Designing a nanobody against a DUF1798 family protein from Geomicrobium

The target, a DUF1798 family protein from Geomicrobium: MVQQLRERSLQLLSDVERAKQYHRQKQEGQSFSFEGTILPFVNEVQERVEVWRGEALAFAEENAMNTLNAVQIEHTYENMYVIPTESFQAHVREKRYEERIQAIYYVMELLFDEMNEKSNAD

The starting nanobody, numbered sequentially rather than by an antibody scheme: QVKLEESGGGLVQAGGSLRLSCAASGRTSLLKLMGWFRQTPGKERELVAAILTYDDSTHYADSVKGRFTISRDNAKSTVYLQMNSLKPEDTAVYYCAARNFRSDDLYWGPGTQVTVSS

Predicted structure:
């Protein structure tokens, strides 16, 4: 249960790093096939974050978390939903794009702190 | 804060092997990268090997590919460097390094001496 949420969270962090790589490549002038690259990646990330959202919300509710709540999980879901699409846009607001990623990292750090604390307490 | 502590350094003859370990403690719930750098006197620290924690991909300096292997303990924040077929030019202070996702800054260990004699 906790181990599954941990693995899904690592998958999403990997997705963020892949999205950042695509964005760097786009900024360097690389073109991407919509059906070959963009759509499959966007769909995969959005499907993964849907599953993660449900599991993270359940974890937060069942474990009486002090530092992480449902609002932060929902904001992470929204940022993860948007990031893969924005990564392929040539004219994105770069500061806002980076702020979405930093917000994802922040919530993931809180979540991992709680998951590790739960494992130790068991 | 992340605290890093290396072990396993020492003196070895050329062609020999050593295994370095690095234990991370403190705020280690979500590290992005762990790795090894080395430094000889008068030179800058250079990357030797790194492992990314979210997908376990690895990166090596060209000078050590095929001879060195980085790995980590999945259950603990510990990273290892297996060094085989050591050469005198591998002589250096080896530093463990780590970073989290939110900062570009590296945390450093105090370093461990590796000396490869002819």
């Amino acid at each position: 249960m906790v181990q599954q949420l941990r693995e899904r969270s690592l998958q999403l962090l990997s997705d963020v790093e892949r999205a950042k790589q695509y964005h760097r490549q786009k900024q360097e002038g690389q073109s991407f096939s919509f059906e070959g690259t963009i759509l499959p990646f966007v769909n995969e990330v959005q499907e993964r974050v849907e599953v993660w959202r449900g599991e993270a919300l359940a974890f937060a509710e069942e474990n009486a978390m002090n530092t992480l709540n449902a609002v932060q999980i929902e904001h992470t879901y929204e940022n993860m939903y948007v990031i893969p699409t924005e990564s392929f846009q040539a004219h994105v607001r770069e500061k806002r794009y980076e702020e979405r990623i930093q917000a994802i990292y922040y919530v993931m750090e809180l979540l991992f702190d709680e998951m590790n604390e739960k494992s130790n307490a068991d | 804060q992340v605290k890093l502590e290396e072990s396993g350094g020492g003196l070895v003859q050329a062609g020999g092997s050593l295994r370095l370990s690095c234990a991370a403690s403190g705020r280690t719930s979500l590290l992005k990268l762990m790795g090894w750098f080395r430094q000889t006197p008068g030179k800058e620290r250079e990357l030797v090997a790194a492992i990314l924690t979210y997908d376990d991909s690895t990166h090596y300096a060209d000078s050590v590919k095929g001879r060195f292997t980085i790995s980590r303990d999945n259950a603990k924040s510990t990273v290892y460097l297996q060094m085989n077929s050591l050469k005198p030019e591998d002589t250096a202070v080896y530093y463990c390094a780590a970073r989290n996702f939110r900062s570009d800054d590296l945390y450093w260990g105090p370093g461990t001496q590796v000396t490869v004699s002819s």

All structures and outcomes here were predicted by computation, and none was measured.

Design 1. The Ser29Asn + Tyr54Leu variant showed greatly reduced predicted binding relative to the starting nanobody, which served as the baseline. Ser29, in the binder's CDR1 loop, had rested against the target's Phe112 and Asp113 and formed a hydrogen bond with Asp113. Tyr54, in CDR2, had lain against the target's Ser14 and Glu17. The variant could not be placed reliably on the target, and with two contact sites altered together, neither change could be singled out.

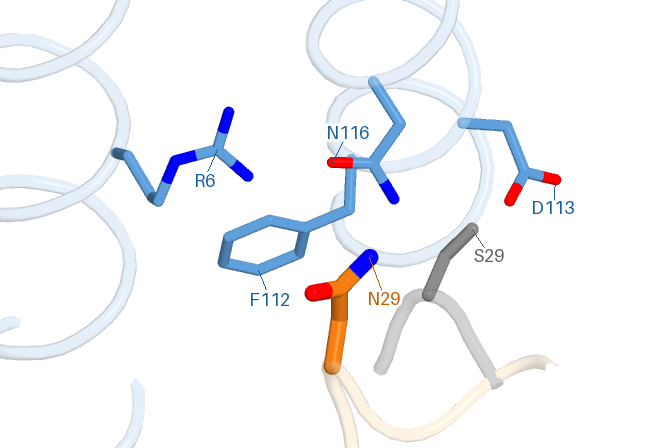
Ser29Asn near the target's Phe112, Asp113 and Asn116, with the old side chain in gray, the new one in orange and target residues in blue. Each close-up shows one of several predicted models, with close polar atoms joined by dashes; the text goes by what most predictions agree on, which may be fewer bonds.

Design 2. The binder with Ser29Ile was predicted to underperform the baseline. Isoleucine kept contact with the target's Phe112 and reached Asn116, but the hydrogen bond to Asp113 disappeared. A hydrocarbon side chain cannot donate a hydrogen bond to a carboxylate as serine's hydroxyl can, and the new contact apparently did not make up for the loss.

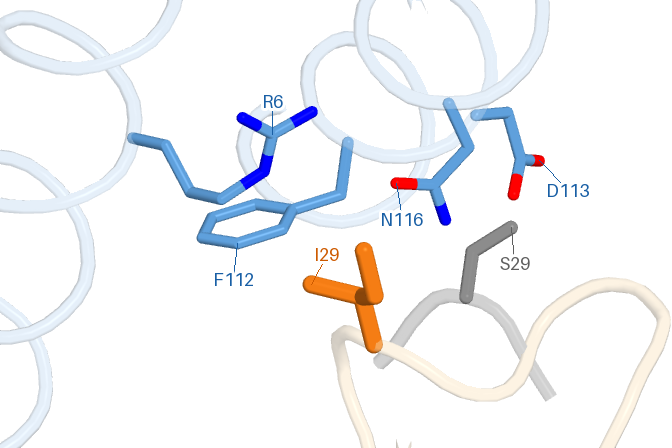
Ser29Ile beside the target's Phe112, Asp113 and Asn116.

Design 3. Our calculations indicated that Ser29Leu was roughly neutral toward complex formation. Leucine no longer lay against the target's Phe112, but it formed a hydrogen bond to Asp113 through its backbone, and the binder's neighboring Thr28 gained contact with the target's Glu109. Leucine and isoleucine are equally large and both hydrophobic, so these compensating contacts may explain why they fared differently. With no clear gain, the baseline kept serine.

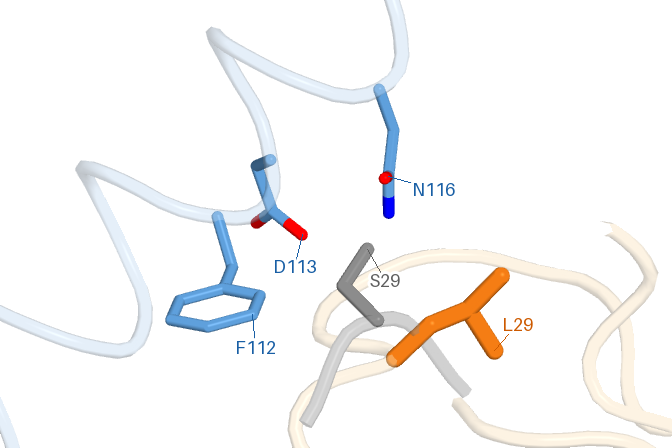
Ser29Leu with the target's Phe112, Asp113 and Asn116.

Design 4. The Arg102Leu variant showed reduced predicted binding to the target. Arg102, in the binder's CDR3, had done two jobs: it lay along the target's Tyr105, Tyr106 and Glu109, and its positive tip formed a salt bridge with Glu109. Leucine still touched both tyrosines but lost the glutamate altogether, suggesting that covering the aromatic rings met only part of this site's needs.

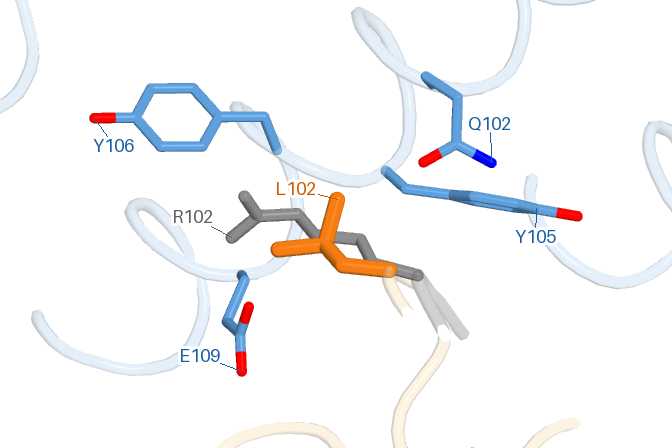
Arg102Leu near the target's Gln102, Tyr105, Tyr106 and Glu109.

Design 5. The binder with Phe101Arg was predicted to fall far short of the baseline. The CDR3 residue Phe101 had sat against the target's Leu13 and Tyr105, a largely nonpolar surface well suited to an aromatic ring. No dependable binding arrangement emerged with arginine. A likely reason is that burying a charge there would cost its favorable interactions with water while giving up the ring's close fit.

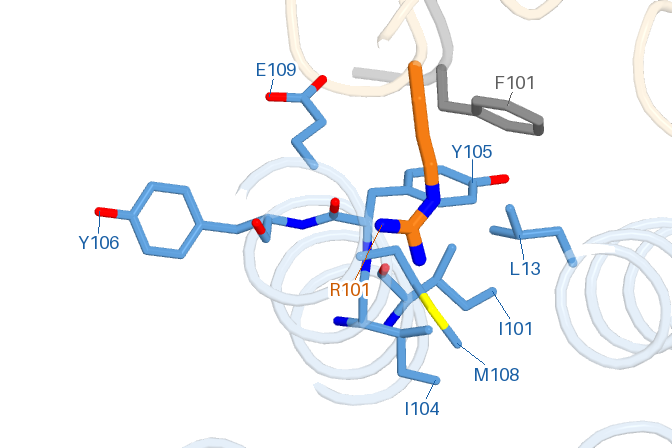
Phe101Arg laid onto the earlier design's pose, near the target's Leu13, Tyr105, Met108 and Glu109.

Design 6. Our calculations indicated that Ser29Leu + Arg102Leu strongly disfavored complex formation, leaving the binder's position uncertain. Separately, the first change had been neutral and the second less damaging than the pair. Together they removed the side chains that had bonded to the target's Asp113 and Glu109. Leucine at position 29 may have been tolerable only while the rest of the interface held the binder in place.

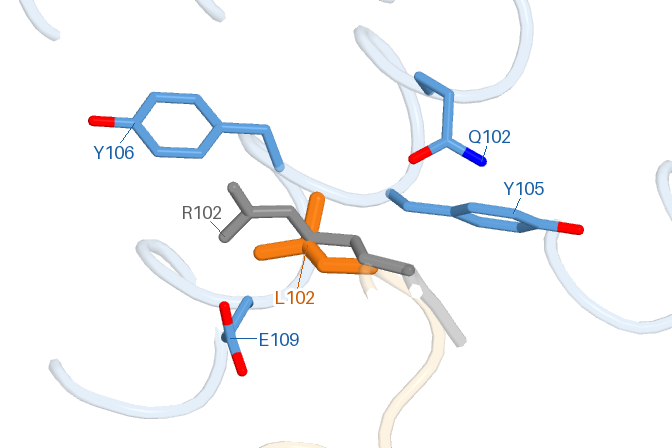
Arg102Leu, one of the paired changes, with the target's Tyr105, Tyr106 and Glu109.

Design 7. The Ser29Gly variant showed sharply reduced predicted binding, with no well-defined complex. Glycine removed the serine side chain that had sat by the target's Phe112 and Asp113. Since leucine had been tolerated, the missing hydroxyl could not be the whole explanation. Glycine also gives the backbone more freedom, which may have loosened CDR1.

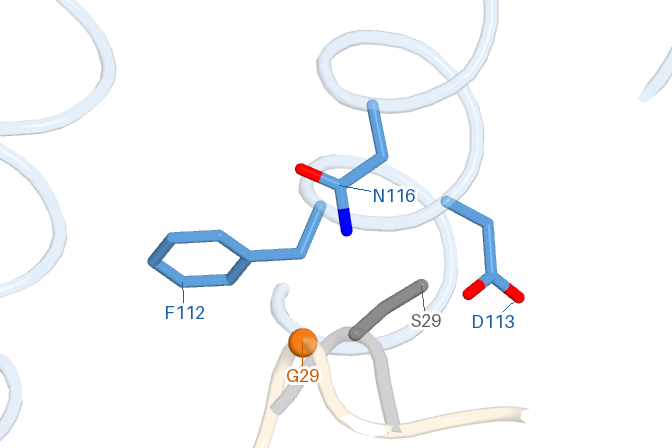
Ser29Gly next to the target's Phe112, Asp113 and Asn116.

Design 8. The binder with Arg102Pro was expected to bind far more weakly than the baseline, and its placement could not be resolved. Proline has neither the charge to pair with the target's Glu109 nor arginine's reach along Tyr105 and Tyr106. Its ring also restricts the backbone, so a distorted CDR3 might explain why it fared worse than leucine.

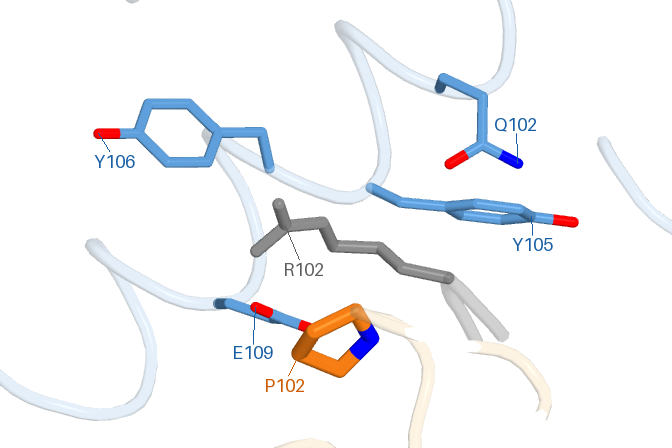
Arg102Pro superimposed on the earlier design's pose, by the target's Tyr105, Tyr106 and Glu109.

Design 9. Our calculations indicated that Asn100Thr + Arg102Phe disfavored complex formation. Position 100 in CDR3 made no consistent target contact before or after. The binder shifted, and Phe102 settled against the target's Leu13, Met108, Glu109 and Phe112, the patch previously covered by the CDR1 residue Leu30. The salt bridge to Glu109 was gone, Leu30 lost the target's Leu13, and Ser29 lost both its contact with Phe112 and its hydrogen bond to Asp113. The new ring seemed to compete with CDR1, although an indirect effect of Thr100 could not be excluded.

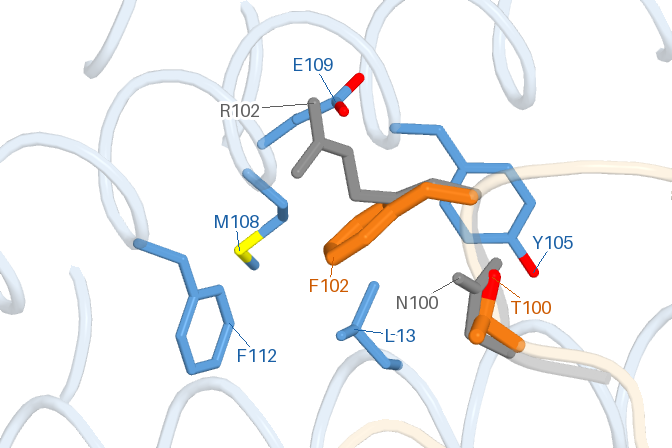
Arg102Phe + Asn100Thr, with the old binder laid onto the new pose near the target's Leu13, Met108, Glu109 and Phe112.

Design 10. The Arg27Ser + Arg102Glu variant showed much weaker predicted binding and yielded no trustworthy pose. The binder's Arg27, in CDR1, had formed a salt bridge with the target's Asp113, as Arg102 had with Glu109. These changes removed both positive partners and introduced a negative charge where it could repel Glu109. Poorer charge matching was a plausible cause, though the share of each change was unknown.

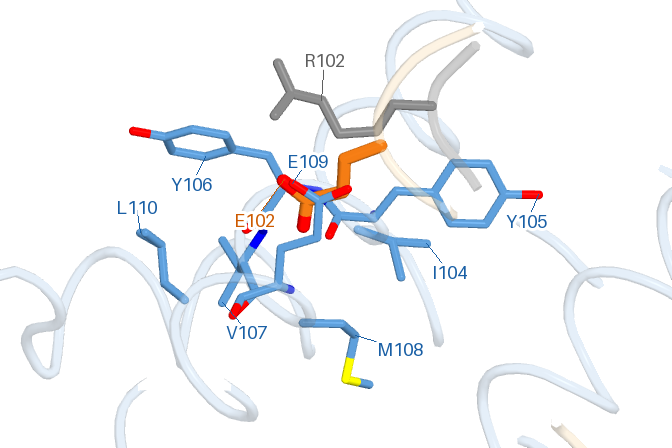
Arg102Glu overlaid on the earlier design's pose, near the target's Tyr105, Tyr106 and Glu109.

Design 11. The binder with Tyr54Gln + Arg102Lys was predicted to underperform the baseline by a wide margin, and no reliable complex was found. Lysine preserved the positive charge but lacked arginine's flat guanidinium group, which suits aromatic neighbors such as the target's Tyr105 and Tyr106. Glutamine removed the ring that had covered the target's Ser14 and Glu17. Either loss could have mattered, and keeping the charge was not enough in this combination.

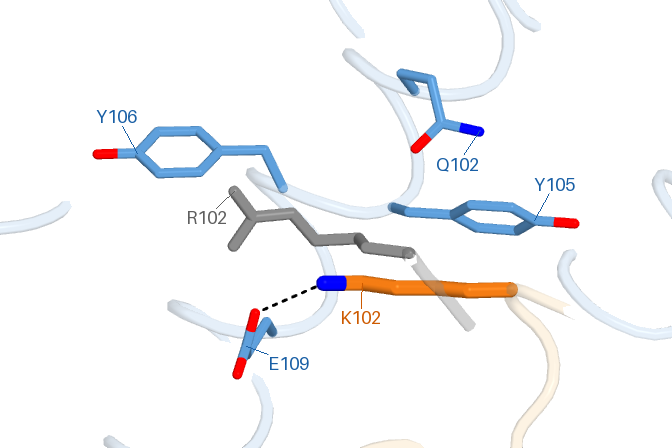
Arg102Lys alongside the target's Gln102, Tyr105, Tyr106 and Glu109.

Design 12. Our calculations indicated that Leu52Lys + Arg102Tyr favored complex formation, and both changes entered the baseline. Like arginine, the binder's Tyr102 lay against the target's Tyr105, Tyr106 and Glu109. It replaced the salt bridge to Glu109 with a hydrogen bond, bonded to the backbone of Tyr105, and used its own backbone to bond to the target's Gln102. Meanwhile the binder's Arg27 gained a salt bridge with Glu109, so that glutamate still had a positive partner. Tyrosine's pairing of a ring with a hydroxyl appeared to suit this partly aromatic, partly polar site. Position 52 in CDR2 had no persistent target contact as either residue, but the changes were not tested separately, so Lys52 may also have contributed.

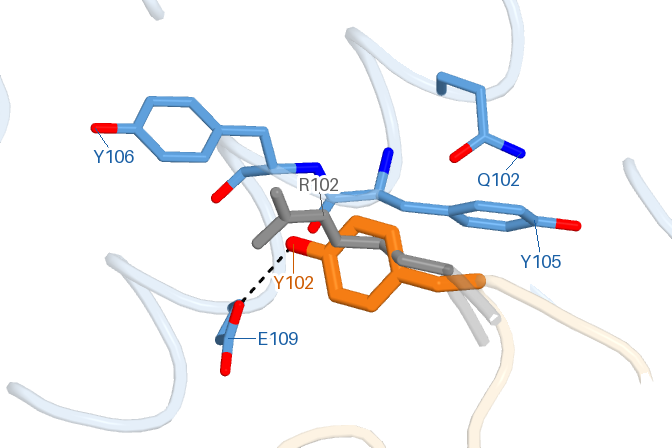
Arg102Tyr among the target's Gln102, Tyr105, Tyr106 and Glu109.

Design 13. The Arg27Asn + Tyr54Leu variant showed greatly reduced predicted binding compared with the new baseline, and its orientation remained uncertain. Neutral asparagine could not reproduce Arg27's salt bridge to the target's Glu109, while leucine offered less surface than Tyr54 had presented to the target's Ser14 and Glu17. Tyr54Leu had also featured in design 1, but never alone, so its own cost stayed unknown.

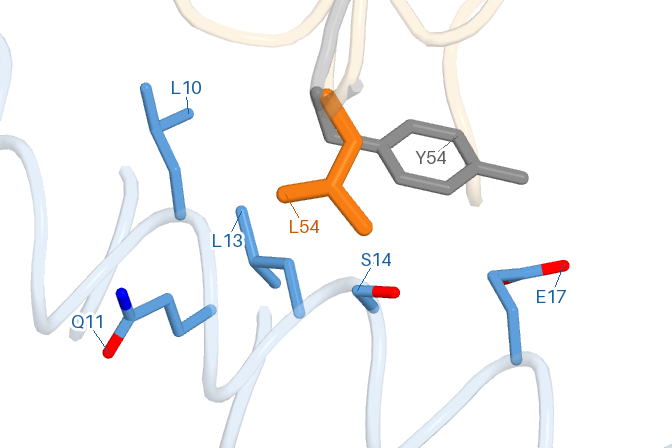
Tyr54Leu placed on the earlier design's pose, near the target's Leu13, Ser14 and Glu17.

Design 14. The binder with Ser29His was predicted to trail far behind the baseline, with no convincing fit to the target. In that baseline, Ser29 had formed hydrogen bonds with the target's Asp113 and Asn116. Histidine can form such bonds too, but its rigid ring may have held its polar atoms at unsuitable distances and angles. Size alone seemed an incomplete explanation, given the earlier tolerance of leucine.

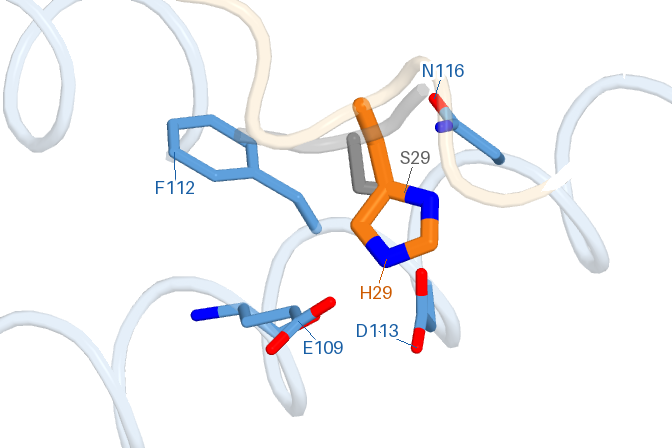
Ser29His laid onto the earlier design's pose, beside the target's Phe112, Asp113 and Asn116.

Design 15. Our calculations indicated that Leu30Met favored complex formation, and it was carried forward into the baseline. The binder's Leu30 had nestled against the target's Leu13, Met108, Glu109 and Phe112. Methionine kept all of these contacts and also reached Tyr105. Its longer, unbranched side chain probably followed this mostly hydrophobic surface more closely, adding coverage without displacing the binder.

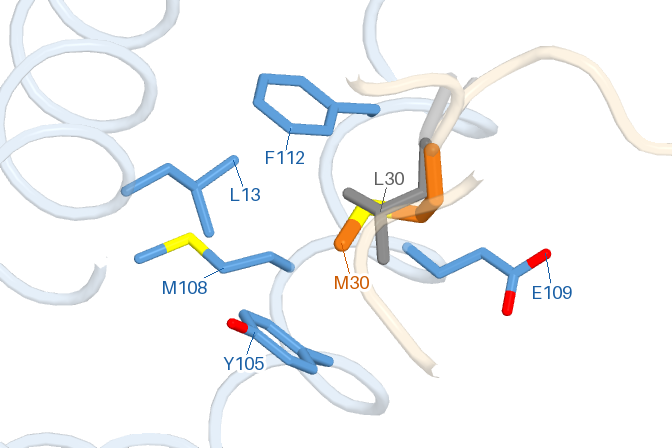
Leu30Met against the target's Leu13, Tyr105, Met108, Glu109 and Phe112.

Design 16. The Arg27Asn + Met30Thr variant showed a steep drop in predicted binding and could not be positioned with confidence. Asparagine again removed the charge that had paired with the target's Glu109. Threonine, short and polar, was unlikely to span the patch from the target's Leu13 to Phe112 as methionine had. Both losses fell in CDR1, and their effects could not be separated.

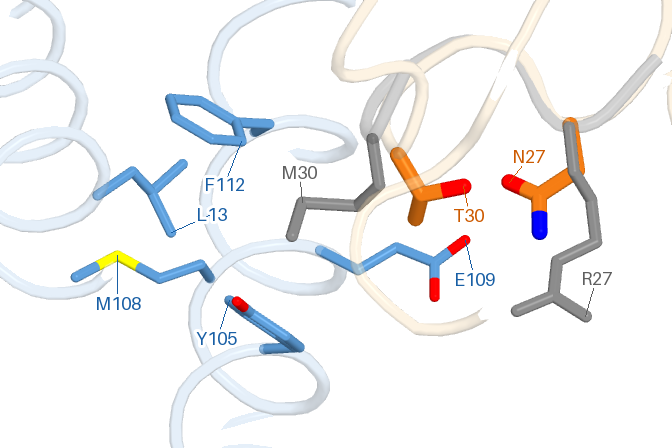
Met30Thr + Arg27Asn superimposed on the earlier design's pose, near the target's Leu13, Tyr105, Met108, Glu109 and Phe112.

Design 17. The binder with Lys32His was expected to perform far below the baseline, and it gave no clear binding arrangement. The CDR1 residue Lys32 had lain against the target's Glu17 and formed a salt bridge with it, despite the nearby positive charge of the target's Lys20. Histidine is shorter and mostly uncharged at neutral pH. The result suggested that the bridge was worth more than any relief from that repulsion.

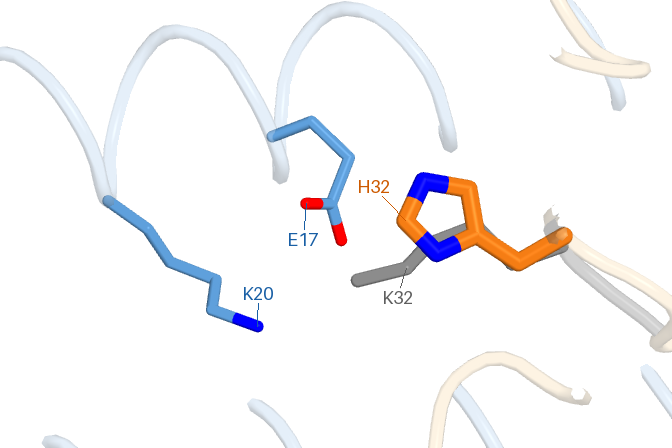
Lys32His near the target's Glu17 and Lys20.

Design 18. Our calculations indicated that Phe101Tyr + Tyr102Phe strongly disfavored complex formation, although the pair merely moved a hydroxyl between neighboring rings. The binder shifted. Residue 101 kept the target's Leu13 and Glu17 but lost Tyr105. Residue 102 lost its hydrogen bonds to the target's Gln102, Glu109 and the Tyr105 and Tyr106 backbone, and came to rest against Leu13, Tyr105, Met108 and Glu109. In CDR1, Arg27 lost its bridge to Glu109, Ser29 its bond to Asp113, and Met30 its contact with Leu13, while Tyr54 in CDR2 gained contact with the target's Arg18. The resemblance to design 9 suggested that a ring without a hydroxyl at position 102 drifted toward the hydrophobic patch, though both designs carried a second change.

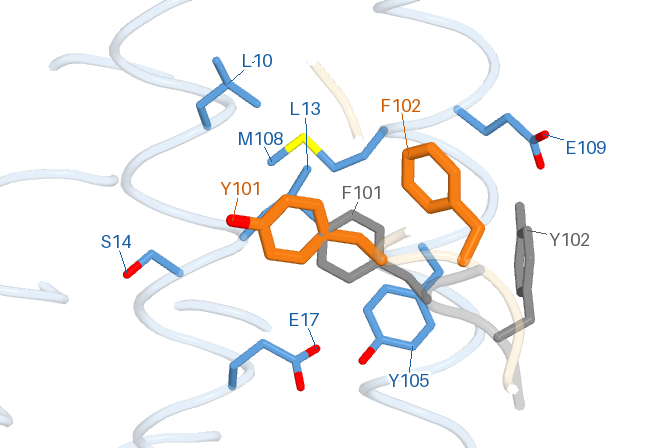
Tyr102Phe + Phe101Tyr with the target's Leu13, Glu17, Tyr105, Met108 and Glu109.

Design 19. The Ser29Arg + Tyr102Val variant showed greatly reduced predicted binding, with no credible pose. Valine had neither the ring nor the hydroxyl with which Tyr102 had engaged the target's Tyr105, Tyr106 and Glu109. Arginine could in principle have paired with the target's Asp113, but its long side chain may not have fitted where serine had bonded. Neither change could be assigned the loss alone.

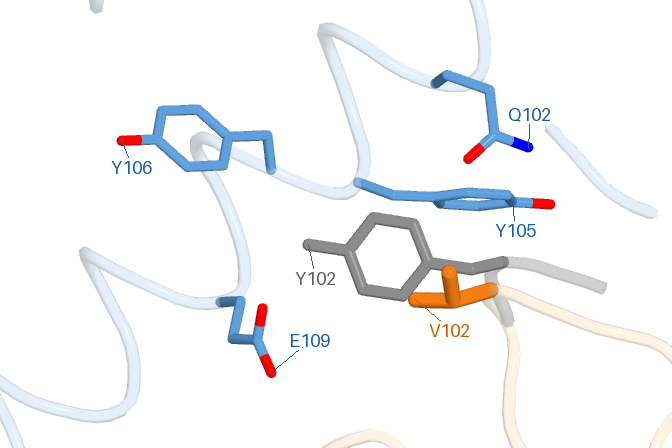
Tyr102Val by the target's Gln102, Tyr105, Tyr106 and Glu109.

The best overall was design 15, carrying Leu30Met + Leu52Lys + Arg102Tyr. It was predicted to bind far better than the starting nanobody, and its modelled interface was well defined.

Its sequence: QVKLEESGGGLVQAGGSLRLSCAASGRTSMLKLMGWFRQTPGKERELVAAIKTYDDSTHYADSVKGRFTISRDNAKSTVYLQMNSLKPEDTAVYYCAARNFYSDDLYWGPGTQVTVSS

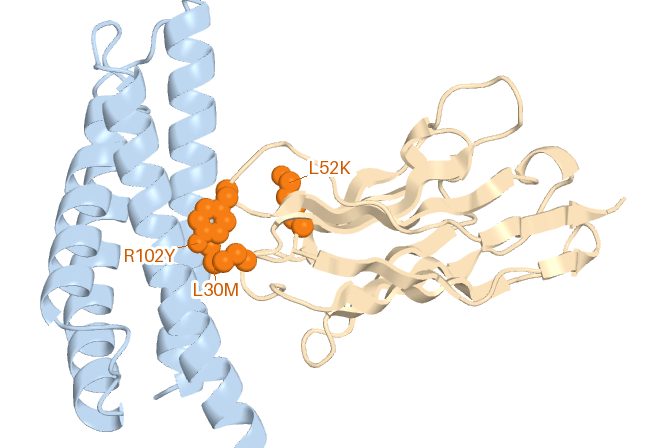
The whole final complex, with the target in pale blue, the binder in pale orange and the side chains that differ from the start as orange spheres.

On this helical face of the target, the predictions favored a hydrophobic core bordered by well-placed polar contacts. The core called for a long, flexible nonpolar side chain at binder position 30, with methionine covering the target's Leu13, Tyr105, Met108 and Phe112, and for phenylalanine at position 101 against Leu13 and Tyr105. At position 102, the best designs had tyrosine, which could both lie against the target's Tyr105 and Tyr106 and form hydrogen bonds with Glu109 and the helix backbone.

Around that core, the predictions favored giving the target's acidic residues partners: the binder's Lys32 for Glu17, Arg27 for Glu109, and a hydrogen bond from position 29, usually serine, for Asp113. The binder's Tyr54 was retained against the target's Ser14 and Glu17, although it and Arg27 were only ever replaced alongside other changes. Lys52 had no demonstrated role of its own.

The predictions argued against arginine at binder position 101, histidine at 32, and glycine, histidine or isoleucine at 29. They also disfavored every design with proline or a purely hydrocarbon side chain at 102, and warned against extra hydrophobic contact that came at the price of pulling CDR1 away from its polar partners.